# Mutations in a minibinder against a bacterial acyl-CoA thioesterase

The target is a bacterial acyl-CoA thioesterase.

Target sequence: MLSYIDQAGAVAAKRVTDHTIVTVSMKEVIFKKPVYVADLISFYACVTNIGRTSIRVHVWVEAERSKLPRETVPVTEAEVVFVCVDKDGNSIPVES

Starting binder sequence: SIRLRVRVYEKNGRLIAEIKLQWPANDDEAAQRLLYQFVRIGFKLAARLMKKGPKDVDIILDGVEDDEEAERIIERVLQ

Folding the sequences together gives this model.
Amino acid sequence: MLSYIDQAGAVAAKRVTDHTIVTVSMKEVIFKKPVYVADLISFYACVTNIGRTSIRVHVWVEAERSKLPRETVPVTEAEVVFVCVDKDGNSIPVES
Amino acid sequence: SIRLRVRVYEKNGRLIAEIKLQWPANDDEAAQRLLYQFVRIGFKLAARLMKKGPKDVDIILDGVEDDEEAERIIERVLQ
């Protein structure tokens, strides 16, 4: 699950830069409800802040249960922070 | 076959990416490999749509075994 949260965050982060990005933190990871067999899983990602070298993305995940009554429940919510880097791994400005 | 929906939409002045897929029935290696491939396709498509702006795309995948096939699917959908 954490790998998919990181990838979902990167989708939104890549909108604001063509630079290579690296994940530097994953904060406020809240596991609300489990994912079950045959659930319909939705990953949501939205950029919430752009700093000088960093991009913050809010990621949330929902599951629609396959059994009746079909309900959508929150699974996970997290804040993921990315940093733009050069070839040597040094941080660089988002807009450069 | 797996149904994959990728949607990019605007809410409260912010662009939101949605990737929707069905979770596999079991946890074996074959099921995990298949899930990884579909999530990767969904995330690649979502990243490209995020740069283009709001759009809604549904695709049905019947197993994708290599990266070239995945890229062809993505390119066809983005035409």

All structures and binding effects described here are computed, and none is measured.

1. Within the binder, A17Y+E18V greatly decreases predicted affinity. Binder Y17 keeps the backbone hydrogen bond to target A45 and reaches target A8, V11 and A12, while V18 loses the glutamate's hydrogen bond to target Y44. The binder helix also loses contacts, suggesting that the tyrosine crowds it, although either mutation could be responsible. The starting design remains the incumbent.

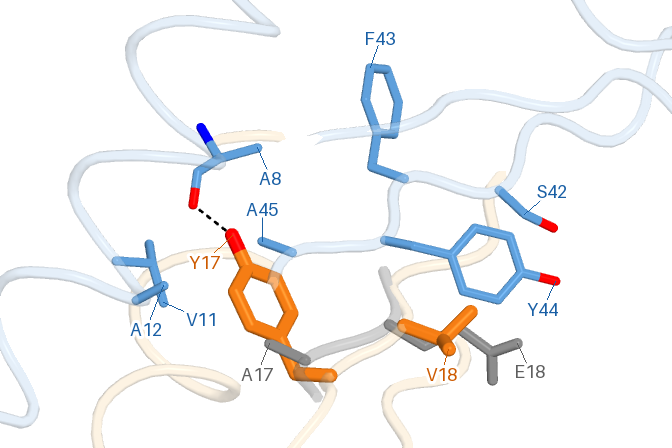
A17Y+E18V near target A8, V11, A12, Y44 and A45, with old side chains gray, new ones orange and target residues blue. Throughout, dashed lines are the polar contacts of just the one model drawn; only those that persist from model to model count as bonds in the text.

2. With Q22R, affinity is expected to stay about the same. On the binder's second strand, Q22 only grazes target A38, D39 and L40. Arginine lies against A38 and L40 and hydrogen-bonds to the A38 backbone, but these contacts bring no clear benefit, and the mutation is not kept.

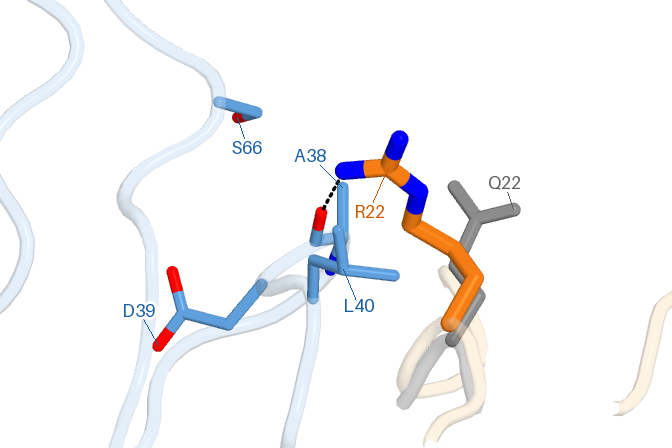
Q22R with target A38, D39, L40 and S66.

3. The predicted consequence of A17E+K20I is much weaker binding. In the incumbent, A17 pairs with the backbone of target A45, and K20 rests on target L40. The variant cannot be placed reliably, so its contacts are unknown. Burying a charge at binder position 17 is one plausible cost.

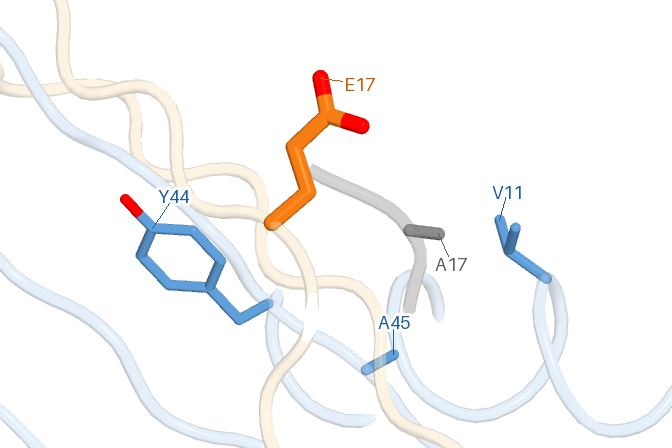
A17E superimposed on the incumbent's pose, with target V11, Y44 and A45.

4. For I19V, the computed binding outlook is negative. The shorter strand residue retains its backbone hydrogen bond to target F43. Elsewhere, binder E18 loses its hydrogen bond to target Y44, and binder A46 loses contact with target V11, so the effect may be indirect.

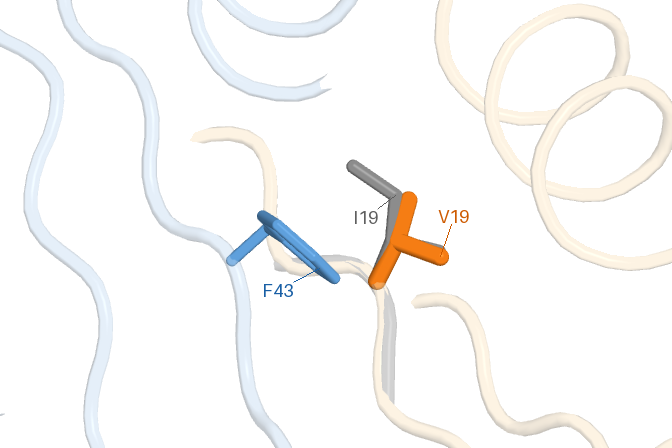
I19V with target F43.

5. With I19F, modelled binding deteriorates sharply relative to the incumbent. The new ring meets target F43, and the backbone bond persists, but the binder's own F43, on the first helix, loses contact with that residue. The two binder rings may compete for space, a cost that contacts gained elsewhere apparently do not offset.

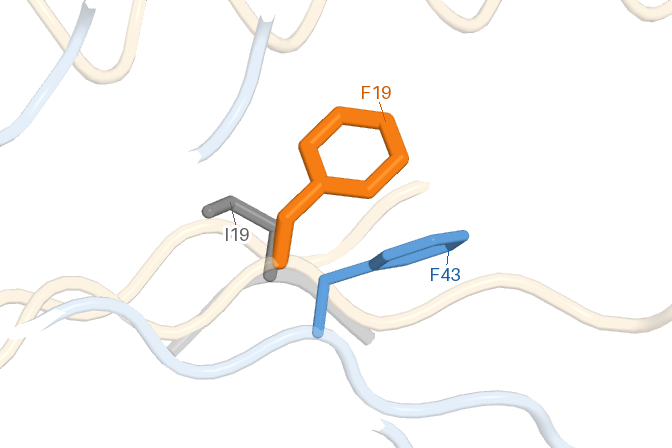
I19F with target F43.

6. The R14N+A25W change greatly lowers predicted affinity. Binder R14 originally lies against target C46 and T48 and hydrogen-bonds to the backbone of target V47, while binder loop residue A25 just brushes target V37. No dependable arrangement emerges for the variant, so contacts cannot show whether losing arginine or adding tryptophan matters more.

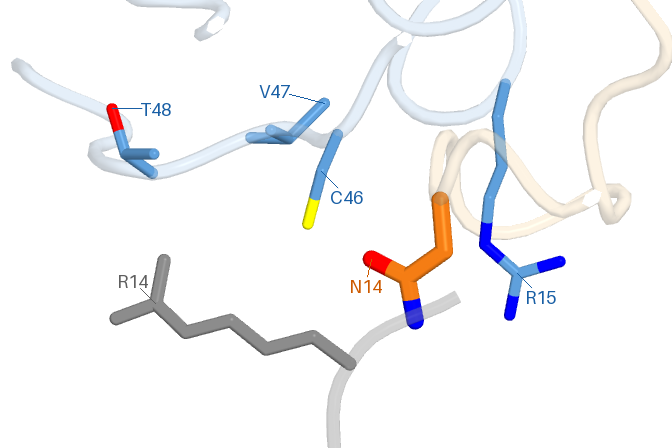
R14N superimposed on the incumbent's pose, with target R15, C46, V47 and T48.

7. With A17V, affinity is expected to decrease. Valine preserves the backbone bond to target A45 and adds contact with target V11, but binder I16 parts from target Y44 and binder M50 from target A12. Even a modest enlargement at this position appears to disturb nearby packing.

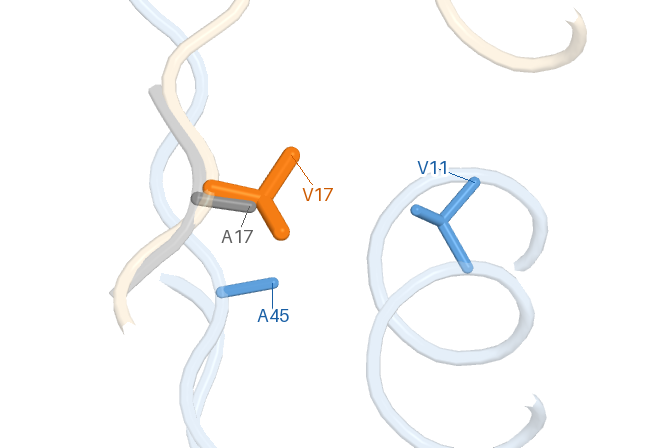
A17V with target V11 and A45.

8. The predicted consequence of Q22R+W23L is stronger binding. Binder R22 engages target A38 and L40 as in trial 2. At the strand's end, L23 keeps the tryptophan's packing against target V35 and I41 and its backbone bond to target D39, but no longer reaches target Y4. Because Q22R alone is neutral, the gain probably comes from a better-fitting leucine or from the pair together. This variant becomes the incumbent.

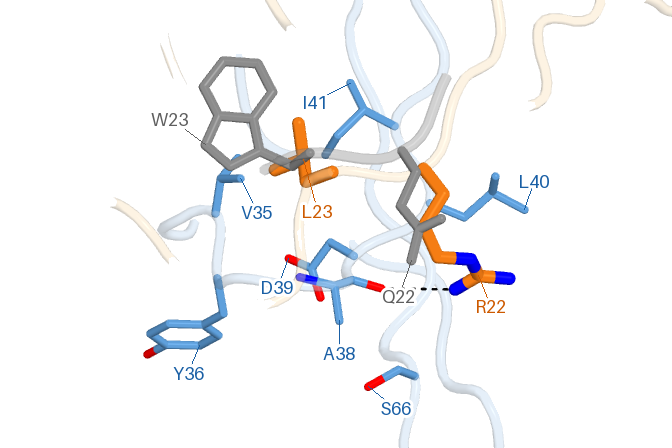
Q22R+W23L with target V35, A38, D39, L40 and I41.

9. For M50L, the computed binding outlook is unfavorable. This helix position keeps its packing and backbone hydrogen bond with target R15 but loses target A12, and binder E18 no longer hydrogen-bonds to target Y44. Branched leucine may lack the reach of the flexible methionine.

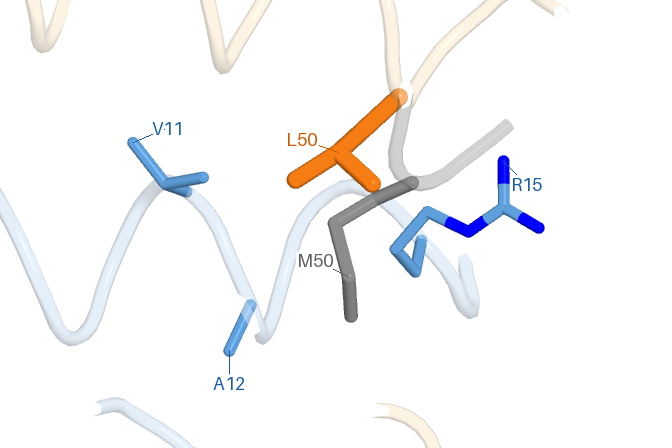
M50L with target V11, A12 and R15.

10. With R14F+M50S, modelled binding falls far below that of the incumbent. Binder F14 touches target C46 but not T48, and binder S50 touches target R15 without the earlier hydrogen bond or the contact with target A12. Both sites lose interactions, and their contributions cannot be separated.

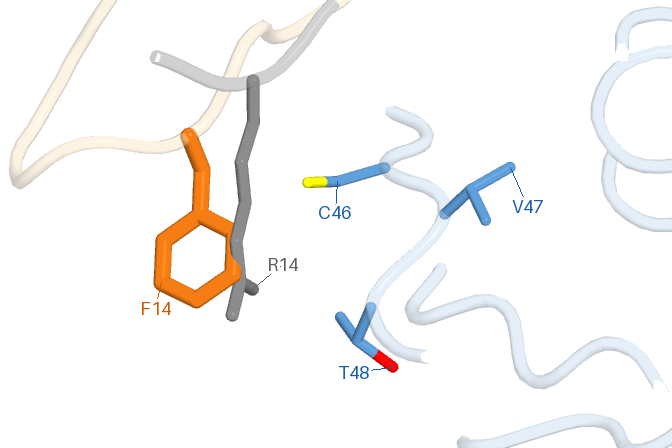
R14F with target C46, V47 and T48.

11. Within the binder, L35Y increases predicted affinity. In the incumbent, helix residue L35 scarcely reaches target Y4, whereas tyrosine packs against it. The larger aromatic side chain plausibly covers surface that binder W23 covered before trial 8. Binder K20 also gains a hydrogen bond to target S42, while binder I16 loses contact with target Y44. The incumbent now carries Q22R+W23L+L35Y.

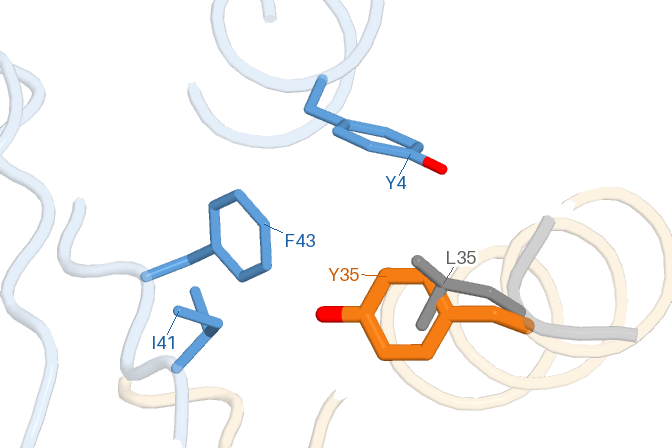
L35Y with target Y4, I41 and F43.

12. With R22M, affinity is expected to drop steeply. Methionine still touches target A38 but cannot donate a side-chain hydrogen bond to its backbone, and contact with target L40 disappears. Since glutamine and arginine perform alike in trial 2, this position may favor polar side chains generally, or arginine may matter more alongside binder L23.

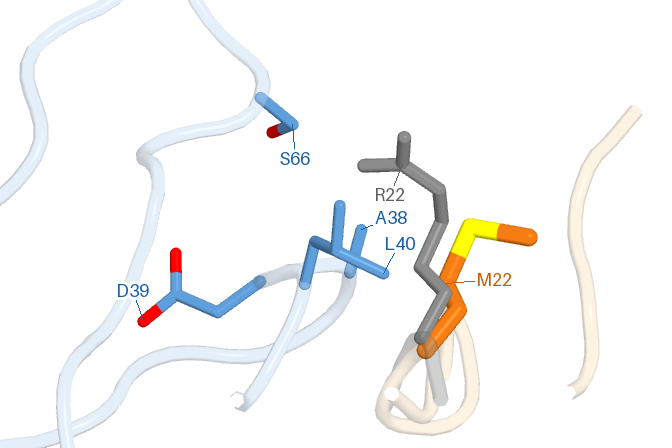
R22M with target A38, D39, L40 and S66.

13. The predicted consequence of Y36D is essentially preserved binding. On the binder helix, Y36 rests against target Y4, and aspartate replaces that packing with a hydrogen bond to the same residue. The exchange appears roughly even, and the incumbent keeps Y36.

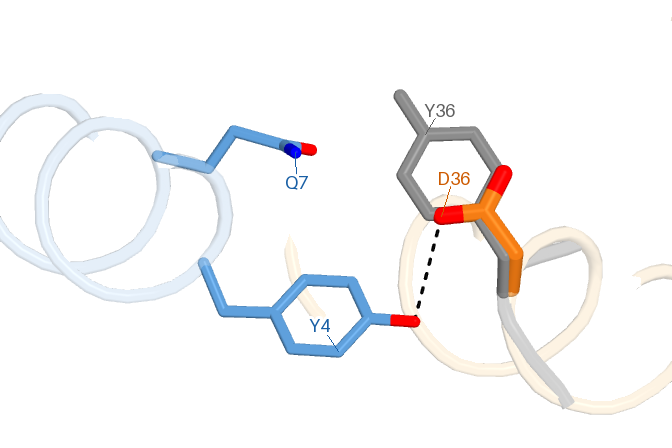
Y36D with target Y4 and Q7.

14. For A17V+A47E, the computed binding outlook is strongly negative. Binder V17 adds packing against target V11 and A45. On the helix, E47 contacts target V11 and K14, which alanine hardly reaches, and forms a salt bridge with K14. However, binder F43 separates from target F43, suggesting that added bulk displaces the helix. A17V is already unfavorable in trial 7, so the effect of A47E itself is uncertain.

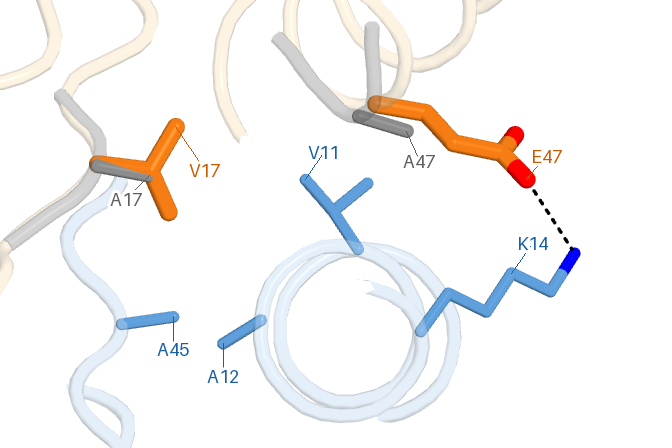
A17V+A47E with target V11, A12, K14 and A45.

15. With A17V+L21A, modelled binding deteriorates greatly relative to the incumbent. Binder V17 now touches target V11 and A12, and the mutated positions keep their backbone bonds to target A45 and I41, respectively. Binder A46 loses target V11, consistent with crowding by valine. The contacts do not reveal what removing the leucine contributes.

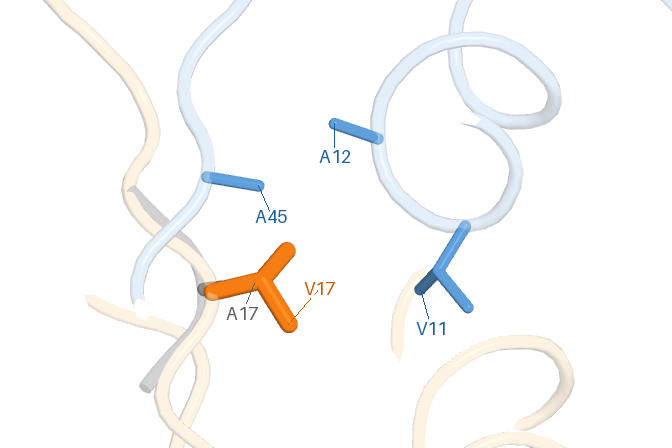
A17V with target V11, A12 and A45.

16. In the current binder, I19V leaves predicted affinity about unchanged. The backbone bond to target F43 persists, binder A47 gains contact with target V11, and binder K20 loses its hydrogen bond to target S42. The contrast with trial 4 suggests that tolerance of valine depends on the surrounding sequence. The incumbent keeps I19.

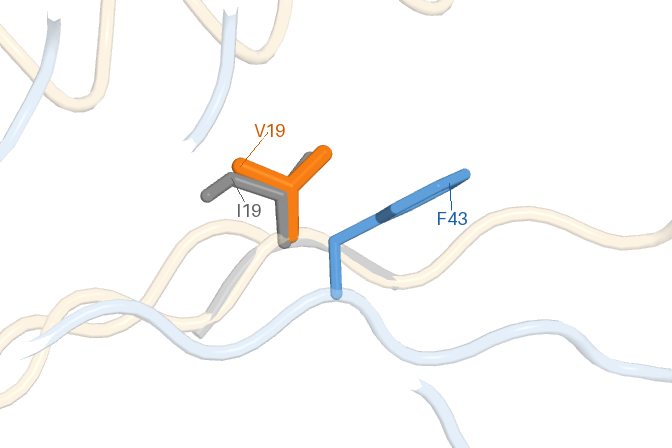
I19V with target F43.

The best design is the trial 11 variant, Q22R+W23L+L35Y, which is predicted to bind far better than the starting design and has a confidently modelled interface.

Final binder sequence: SIRLRVRVYEKNGRLIAEIKLRLPANDDEAAQRLYYQFVRIGFKLAARLMKKGPKDVDIILDGVEDDEEAERIIERVLQ

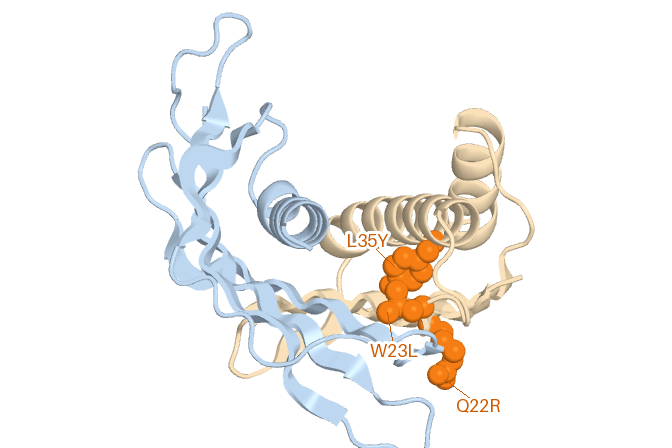
The final complex, with the target pale blue, the binder pale orange and the side chains of Q22R+W23L+L35Y as orange spheres.

The predictions favor a binder that pairs a strand with the target's strand and lays a helix against the target's helix. Binder positions 17, 19, 21 and 23 supply backbone hydrogen bonds to target A45, F43, I41 and D39. Position 17 does best as a small alanine, and position 19 as isoleucine, with valine tolerated only in the later design. Arginine at 22, bonded to the backbone of target A38, is favored together with leucine at 23, set against target V35 and I41. Binder R14, E18 and K20 add side-chain contacts with target C46, Y44 and S42, although none is tested alone.

On the binder helix, the predictions favor aromatic tyrosine at 35 against target Y4 and flexible methionine at 50 against target A12 and R15, while position 36 accepts tyrosine or aspartate. Binder F43 spans the target's helix and strand, and binder K51 forms a salt bridge with target D18, but neither is varied. The changes to avoid are larger side chains at 17, phenylalanine at 19, methionine at 22 and shorter side chains at 50. A new contact does not by itself improve predicted binding, particularly when existing packing is lost along with it.